# A helical minibinder against a baseplate wedge subunit

The starting design is a 91-residue minibinder that lays its first and third helices against a largely helical surface of a baseplate wedge subunit, represented here by what may be a single domain.

Target sequence: MGLNLNDIQFTYKILYDLYDVYLVSNNIGSHNRSKEQPFIDLYIEYLDSVGEYIKKNYSTFIDGNDKFDFYGVQSYNGIIHVQFQEITDRGFIEIKVVKLVNL

Starting design: GLRSFKEFMKKILELIKEAVKKAKSKAPDIDAELVDALLKLLDKLIKLLDDDDDDDDDDDDEFLEKFEKLIKKAQDIVEEMQEEMQKKKKQ

This is the structural model for those sequences.
């Protein structure tokens, strides 16, 4: 079964760009993101939903000999990134960040 | 599988519909025809996801191709909204 992670990213871009339209329309600068709670709530719900989907279907990431477990998702410039972490036998923590579409 | 992807995408598209309605409500100078076209596309995408899962794997490529085409049309509409708004800001 093929998963189309590009569709998830493309749909997120729609939300991201629509928010930009709203901001421009209302003459809202980038410093006003906290005043836009209803859109912020939609972003949070979108990214949480992606996180649940990735955790279910892409729970681990392999980099050479190292195995990392799903940690979370984040958005940067309209591009979804997935965070993975490794907690070693000795308690050290390492974080890897990978673009969603590159999973 | 594909059913899990369809259920996820349906949830996501409902969020986008909510965002479109909210943008129209709070930004009245957005072109109403573009908003209507976008909402109709989102409804079509959601209906595509509600189709029966009785298909063989052979139909998965047709579904994915049709789905991606509609998503790109929705992207085009939002890009047109962005272009229109940029022009209004700079006249």
């Amino acid at each position: 079964m093929g998963l189309n992670l590009n569709d998830i990213q493309f749909t997120y871009k729609i939300l991201y760009d629509l928010y930009d339209v709203y901001l421009v329309s209302n003459n809202i600068g980038s410093h006003n993101r906290s005043k836009e709670q209803p859109f912020i709530d939609l972003y949070i719900e979108y990214l949480d939903s992606v996180g649940e989907y990735i955790k279910k279907n892409y729970s681990t990431f392999i980099d050479g000999n190292d195995k990392f477990d799903f940690y979370g998702v984040q958005s940067y410039n309209g591009i979804i990134h997935v965070q993975f972490q490794e907690i070693t036998d000795r308690g050290f923590i390492e974080i890897k960040v990978v673009k969603l579409v590159n999973l | 599988g594909l059913r899990s992807f369809k259920e996820f995408m349906k949830k996501i598209l409902e969020l986008i519909k909510e965002a479109v309605k909210k943008a129209k409500s709070k930004a009245p100078d957005i072109d109403a025809e573009l908003v209507d076209a976008l909402l109709k596309l989102l409804d079509k995408l959601i209906k595509l996801l509600d189709d029966d899962d009785d298909d063989d794997d052979d139909d998965d490529d047709e579904f994915l191709e049709k789905f991606e085409k509609l998503i790109k049309k929705a992207q085009d509409i939002v890009e047109e909204m962005q272009e229109e708004m940029q022009k209004k800001k700079k006249q």

Binder helix 1 runs from target Ile8 and Tyr53, past Tyr46 and Leu42, to Pro38 and Tyr22. The loop that follows reaches target Val21 and Ser25, while helix 3 tracks the target from Asp7 to Val24.

Nothing here is measured in a laboratory: every structure and every outcome is computed. Each step edits the best design so far, called the reference, and is compared with it.

## Helix 1 and the surface around target Ser49

Step 1. Once Phe8Glu is in the sequence, affinity is predicted to be far lower. Binder Phe8 rests against target Ile8, Ser49, Val50 and Tyr53, a mostly nonpolar patch well suited to an aromatic ring. With glutamate, no reliable binding mode emerges, probably because a charge is costly to bury there. The starting design remains the reference.

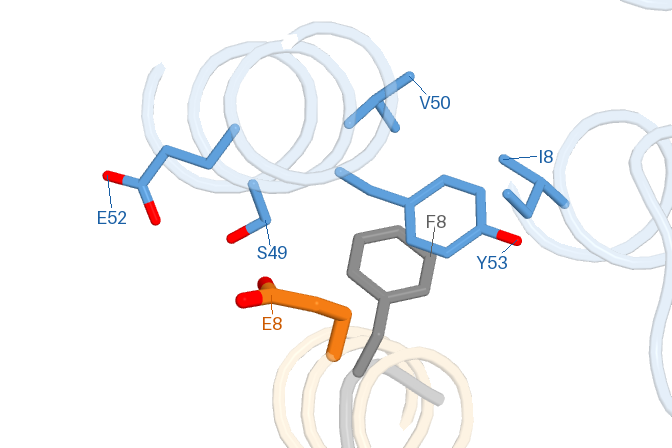
Phe8Glu beside target Ile8, Ser49, Val50 and Tyr53, with the old side chain gray, the new one orange and the target's residues blue. Throughout, dashed lines are the polar contacts of just the one model drawn; the description keeps to bonds found in a majority of the models.

Step 2. Phe8Gln in the binder is expected to lower affinity sharply. Glutamine carries no charge, yet the complex is again too uncertain to place. Charge therefore seems only part of the problem, as neither polar side chain replaces the ring's packing on target Ile8, Val50 and Tyr53. The edit is dropped.

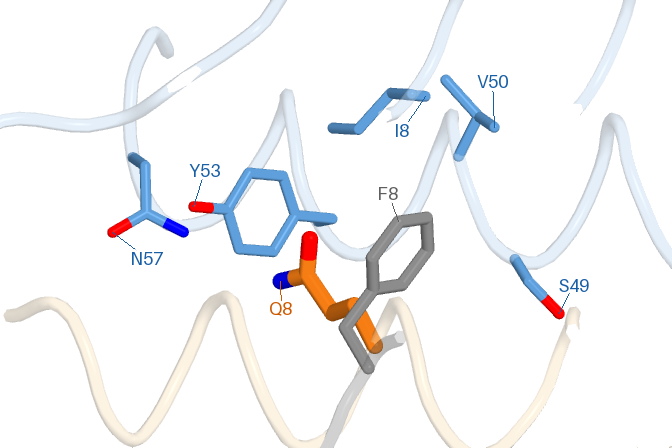
Phe8Gln, laid onto the earlier design's pose, with target Ile8, Ser49, Val50 and Tyr53.

Step 3. When introduced into this binder, Lys11Glu impairs predicted binding. The lysine lies against target Ser49 and hydrogen-bonds to it, whereas the glutamate finds no lasting partner. An acid may also be unwelcome near target Glu45 and Glu52. Lys11 stays.

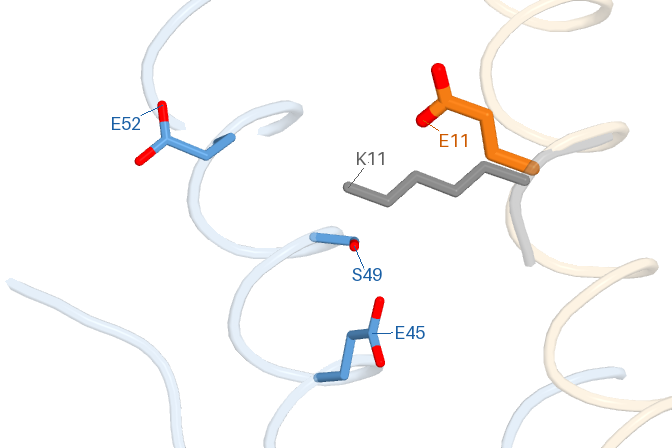
Lys11Glu with target Glu45, Ser49 and Glu52.

Step 4. With Phe5Val/Phe8Tyr/Lys22Trp in the sequence, modelled affinity is much lower. In the reference, binder Phe5 covers target Asn4, Asp7 and Ile8, Phe8 occupies its nonpolar patch, and Lys22 lies on target Pro38, Phe39 and Leu42. The variant has no dependable pose. Lost bulk, an added hydroxyl or an oversized ring could each be responsible, and all are discarded.

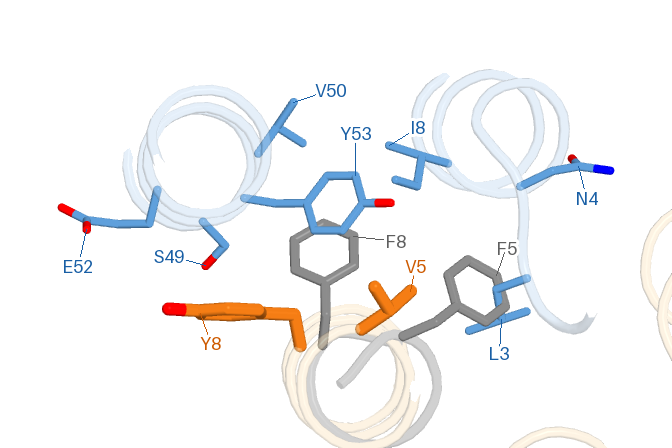
Phe8Tyr and Phe5Val with target Asn4, Ile8, Ser49, Val50 and Tyr53.

Step 5. Phe5Tyr/Val20Phe/Gln82Thr is expected to weaken binding greatly. Besides adding a hydroxyl to binder Phe5, it enlarges Val20, which meets target Leu18, and shortens Gln82, which rests on target Asp17 and Val21 and hydrogen-bonds to Asp20. The binder can no longer be placed with confidence, and the cause cannot be assigned to one edit. The reference stands.

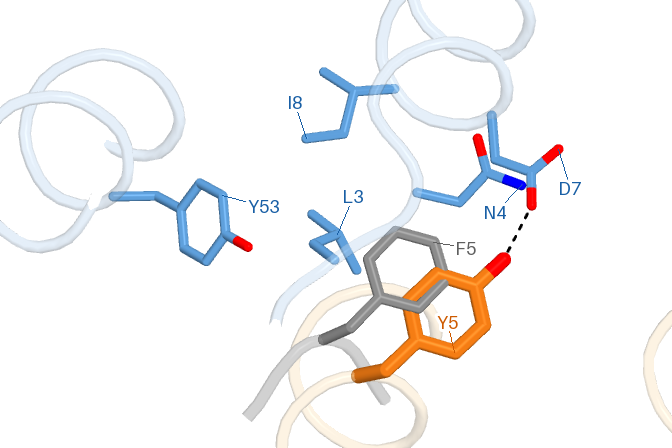
Phe5Tyr with target Leu3, Asn4, Asp7, Ile8 and Tyr53.

## The loop, helix 3 and the region of target Ser25

Step 6. When introduced into this binder, Asp29Asn has essentially no effect on predicted binding. Aspartate and asparagine both hydrogen-bond to target Ser25, suggesting that this loop contact does not depend on charge. The edit is not carried forward.

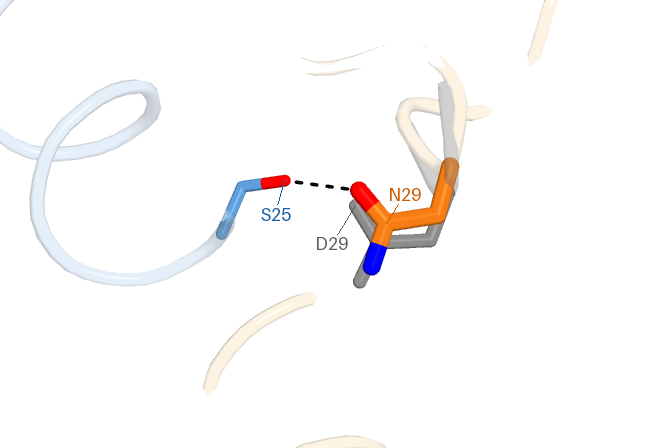
Asp29Asn with target Ser25.

Step 7. Once Ala27Thr/Lys72Ile/Ala74Glu is in the sequence, computed affinity falls steeply. The original residues only graze the target: binder Ala27 at Tyr22, Ser25 and Asn26, Lys72 at Phe10, and Ala74 at Ile14. Such light contacts do not explain why the variant lacks a credible pose, although either alanine may occupy a space too tight for more. The set is rejected.

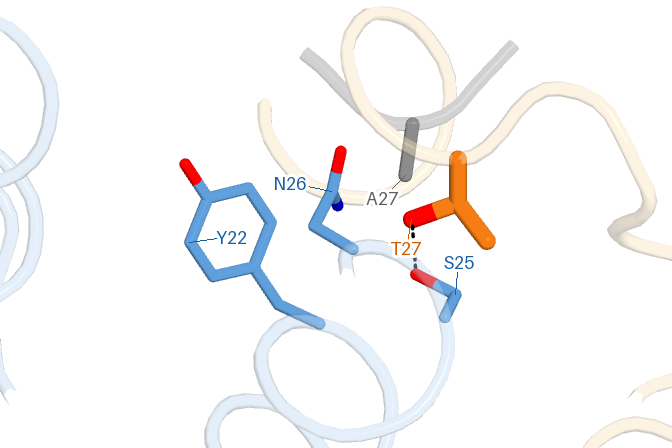
Ala27Thr with target Tyr22, Ser25 and Asn26.

Step 8. Gln86Glu in the binder is expected to leave affinity about intact. Both side chains merely brush target Val24, so the new charge probably remains in solvent. The reference is unchanged.

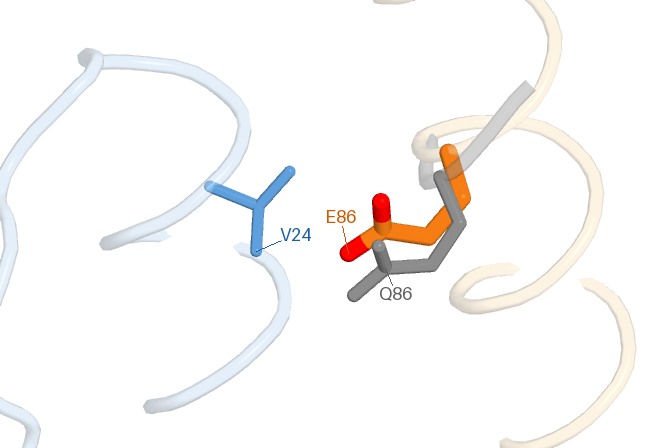
Gln86Glu with target Val24.

Step 9. Introduced together, Met9Val/Leu15Ile/Met85Ala make little difference to predicted binding. Binder position 9 exchanges target Ile8 and Thr11 for Leu3. Position 15 keeps target Glu45 and Tyr46 and adds Leu42, while position 85 keeps target Val24 but leaves Ser25. All three remain nonpolar, and gains may offset losses. None is adopted at this step.

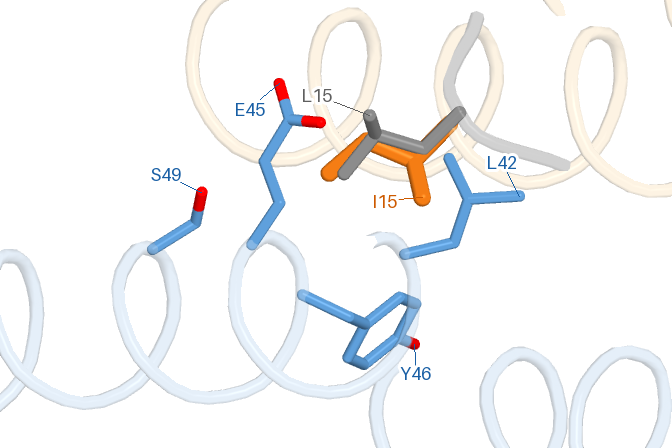
Leu15Ile with target Leu42, Glu45, Tyr46 and Ser49.

Step 10. Once Met85Tyr is in the sequence, affinity is predicted to be much lower. Methionine lies on target Val24 and Ser25, whereas tyrosine leaves Val24 for Val21 and still touches Ser25. Since alanine was tolerated here alongside other edits, the likelier difficulty is fitting a large, rigid ring rather than losing methionine. Met85 stays.

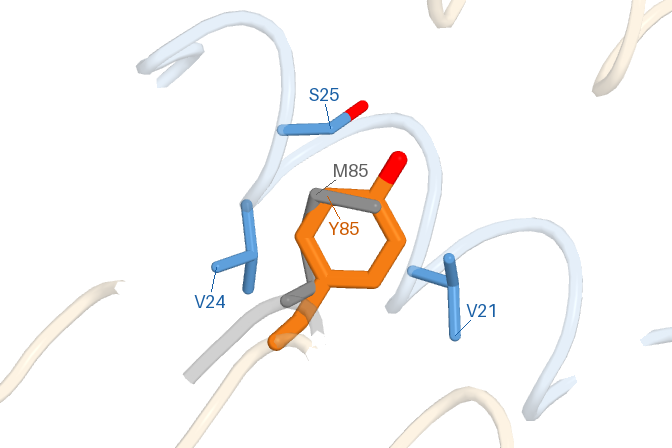
Met85Tyr with target Val21, Val24 and Ser25.

## Along the target helix from Phe10 to Leu18

Step 11. Leu13Tyr/Glu18Pro/Val20Asn is expected to reduce affinity severely. In the reference, binder Leu13 skims target Thr11, Glu18 lies on target Leu42, and Val20 meets target Leu18. The variant yields no trustworthy complex. Proline could disrupt helix 1, and asparagine is a poor partner for leucine, but neither effect is isolated. The edits are set aside.

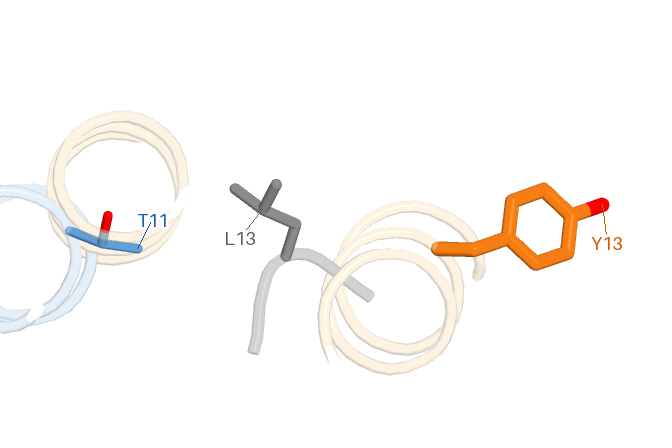
Leu13Tyr, laid onto the earlier design's pose, with target Thr11.

Step 12. When introduced into this binder, Gln75Lys leaves modelled binding about the same. Glutamine hydrogen-bonds to the backbone of target Phe10 and rests on Ile14. Lysine lies along both and forms a salt bridge with target Asp17, but it also approaches the positive charge of target Lys13. The new attraction may be cancelled by this repulsion and the lost hydrogen bond. Gln75 is retained.

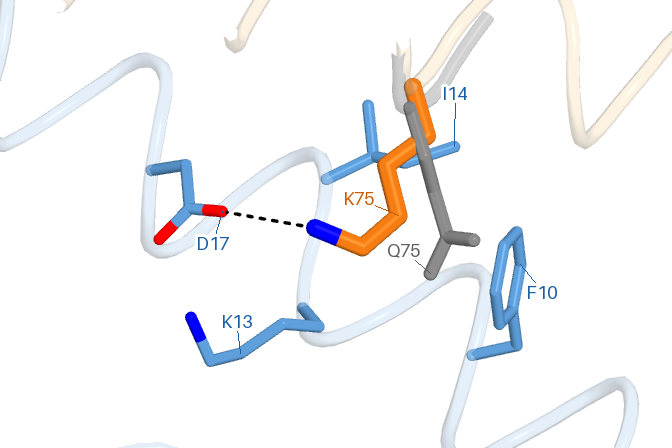
Gln75Lys with target Phe10, Lys13, Ile14 and Asp17.

Step 13. With Ala23Lys in the sequence, predicted affinity is far lower. The methyl group of binder Ala23 sits against target Leu18. With lysine no convincing pose is found, plausibly because a long, charged side chain cannot fit where the helices approach closely. The starting design is still the reference.

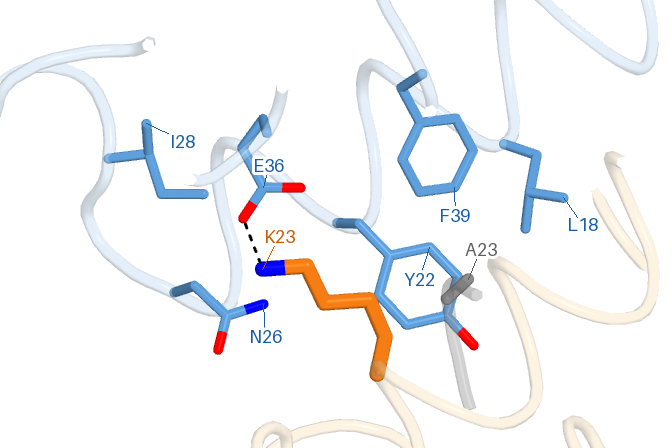
Ala23Lys with target Leu18, Tyr22, Asn26 and Phe39.

## The target's amino terminus and the binder's loop

Step 14. Leu64Arg in the binder is expected to raise affinity for the target. Leucine hardly reaches target Asp7, whereas arginine forms a salt bridge with it and a hydrogen bond to the backbone of target Gly2. Its length and guanidinium group appear well matched to this polar edge. Binder Phe5 and Leu49 also gain contact with target Leu3. This variant becomes the reference.

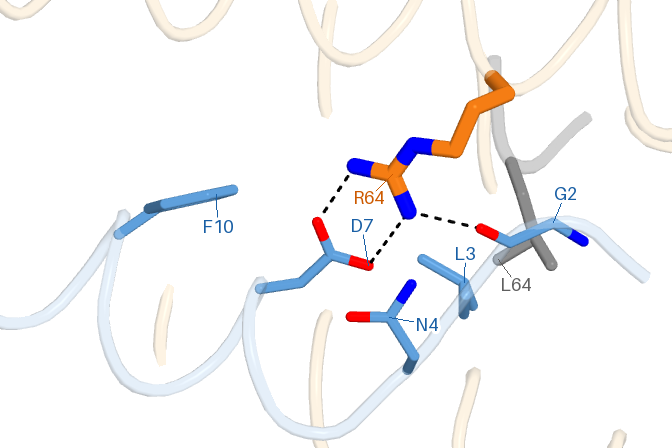
Leu64Arg with target Gly2, Leu3, Asn4 and Asp7.

Step 15. When introduced into this binder, Ile30Ser greatly impairs predicted binding. Isoleucine rests on target Val21, while serine keeps no persistent contact. Far along the interface, binder Phe8 also loses target Tyr53, which suggests that this nonpolar loop residue helps seat the whole binder. The reference keeps Ile30.

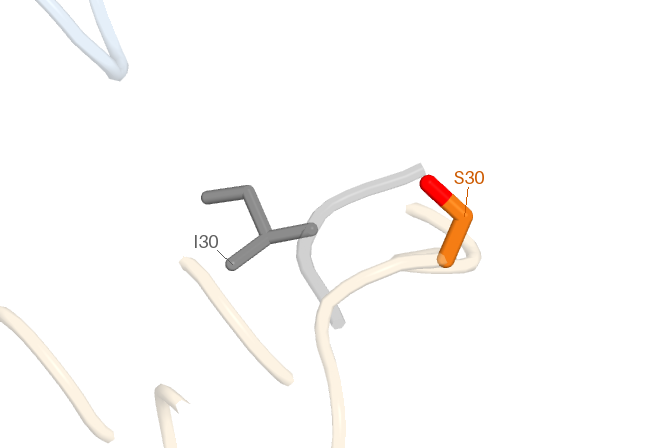
Ile30Ser, with the old binder laid onto the new pose and no target residue close enough to be drawn.

Step 16. Once Ile71Lys is in the sequence, affinity is predicted to be higher. In the current reference, binder Ile71 lies against target Phe10. Lysine preserves that contact and adds a salt bridge to target Asp7, the partner of binder Arg64. It probably suits the site by offering a hydrocarbon stem to the ring and a charged tip to the acid. The reference now carries Leu64Arg/Ile71Lys.

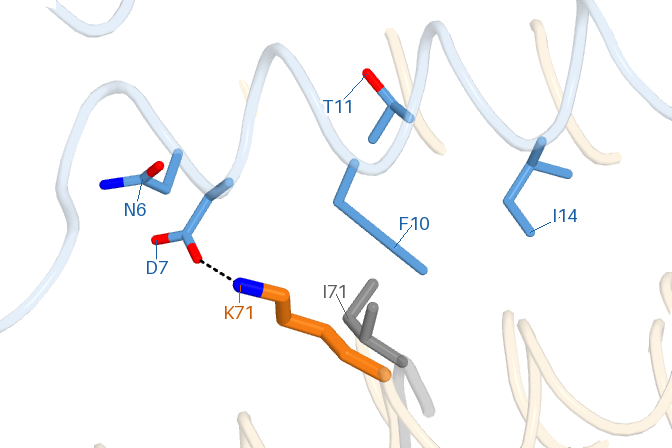
Ile71Lys with target Asp7, Phe10 and Ile14.

## The packing face of helix 1

Step 17. Ser4Asp/Ile16Met/Asp60Leu is expected to lower affinity substantially. Binder position 4, previously without a steady partner, gains a salt bridge to target Lys56, and position 60 touches target Met1 as before. At position 16, methionine keeps target Thr11, Ile14 and Leu15 but loses Tyr46. Poorer packing there may contribute, though the edits cannot be separated. Despite the new salt bridge, the set is dropped.

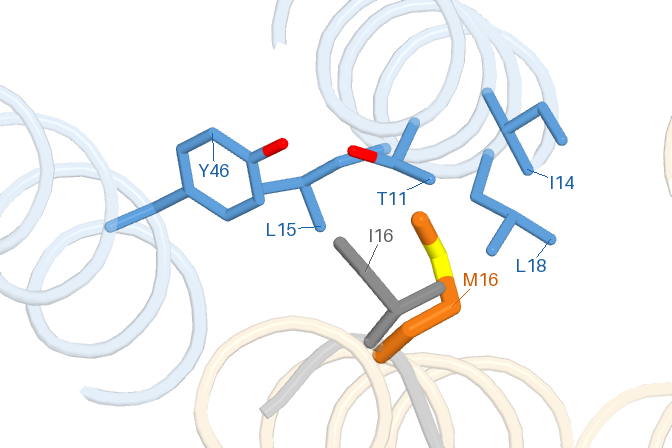
Ile16Met with target Thr11, Ile14, Leu15 and Tyr46.

Step 18. When introduced into this binder, Met9Ile/Leu15Ile/Lys22Leu improves predicted binding. Binder position 9 keeps target Asp7 and gives up Ile8, while position 15 extends from target Glu45 to Leu42 and Tyr46. Leu22 meets the same target Pro38, Phe39 and Leu42 as the lysine did, plausibly a better match for that nonpolar patch. The credit belongs to the set, especially as Leu15Ile also appeared in the neutral step 9. Binder Lys11 loses its hydrogen bond to target Ser49, so that bond seems dispensable here. All three edits enter the reference.

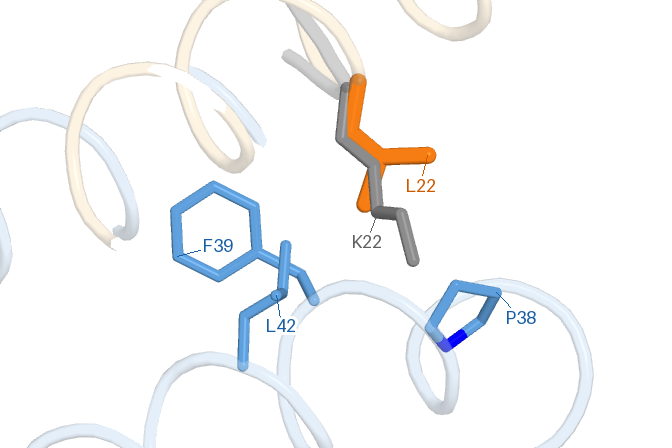
Lys22Leu with target Pro38, Phe39 and Leu42.

## The interface as a whole

The best design overall carries Met9Ile/Leu15Ile/Lys22Leu/Leu64Arg/Ile71Lys. It is predicted to bind far better than the starting design, and its interface is modelled with confidence.

Final design: GLRSFKEFIKKILEIIKEAVKLAKSKAPDIDAELVDALLKLLDKLIKLLDDDDDDDDDDDDEFREKFEKLKKKAQDIVEEMQEEMQKKKKQ

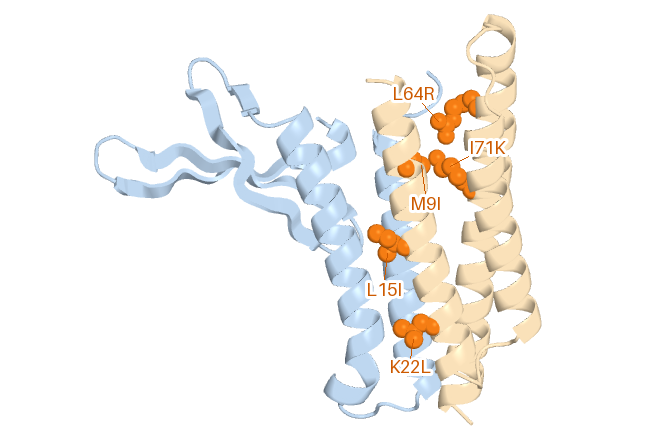
The whole final complex, with the target pale blue, the binder pale orange and the side chains that differ from the start as orange spheres.

The predictions favor a nonpolar face along binder helix 1 and its loop. Single edits support keeping phenylalanine at position 8 against target Ile8, Val50 and Tyr53, a small residue at 23 near target Leu18, and isoleucine at 30 against target Val21. Isoleucines at binder positions 9 and 15 and leucine at 22 are favored as a group, with the latter two covering the surface around target Leu42. Binder Phe5, Ile16, Val20 and Gln82 also contact the target and are prudent to keep, although they were altered only in combinations.

On helix 3, the predictions favor long, positive side chains at positions 64 and 71, where they reach target Asp7 and also engage the Gly2 backbone and the Phe10 ring, respectively. A salt bridge is no guarantee, as binder Lys75 shows beside target Lys13. Binder positions 29 and 86 tolerate an exchange between acid and amide.

The predictions weigh against glutamate or glutamine at binder position 8, an acid at 11, a long charged side chain at 23, a small polar one at 30 and a bulky ring at 85.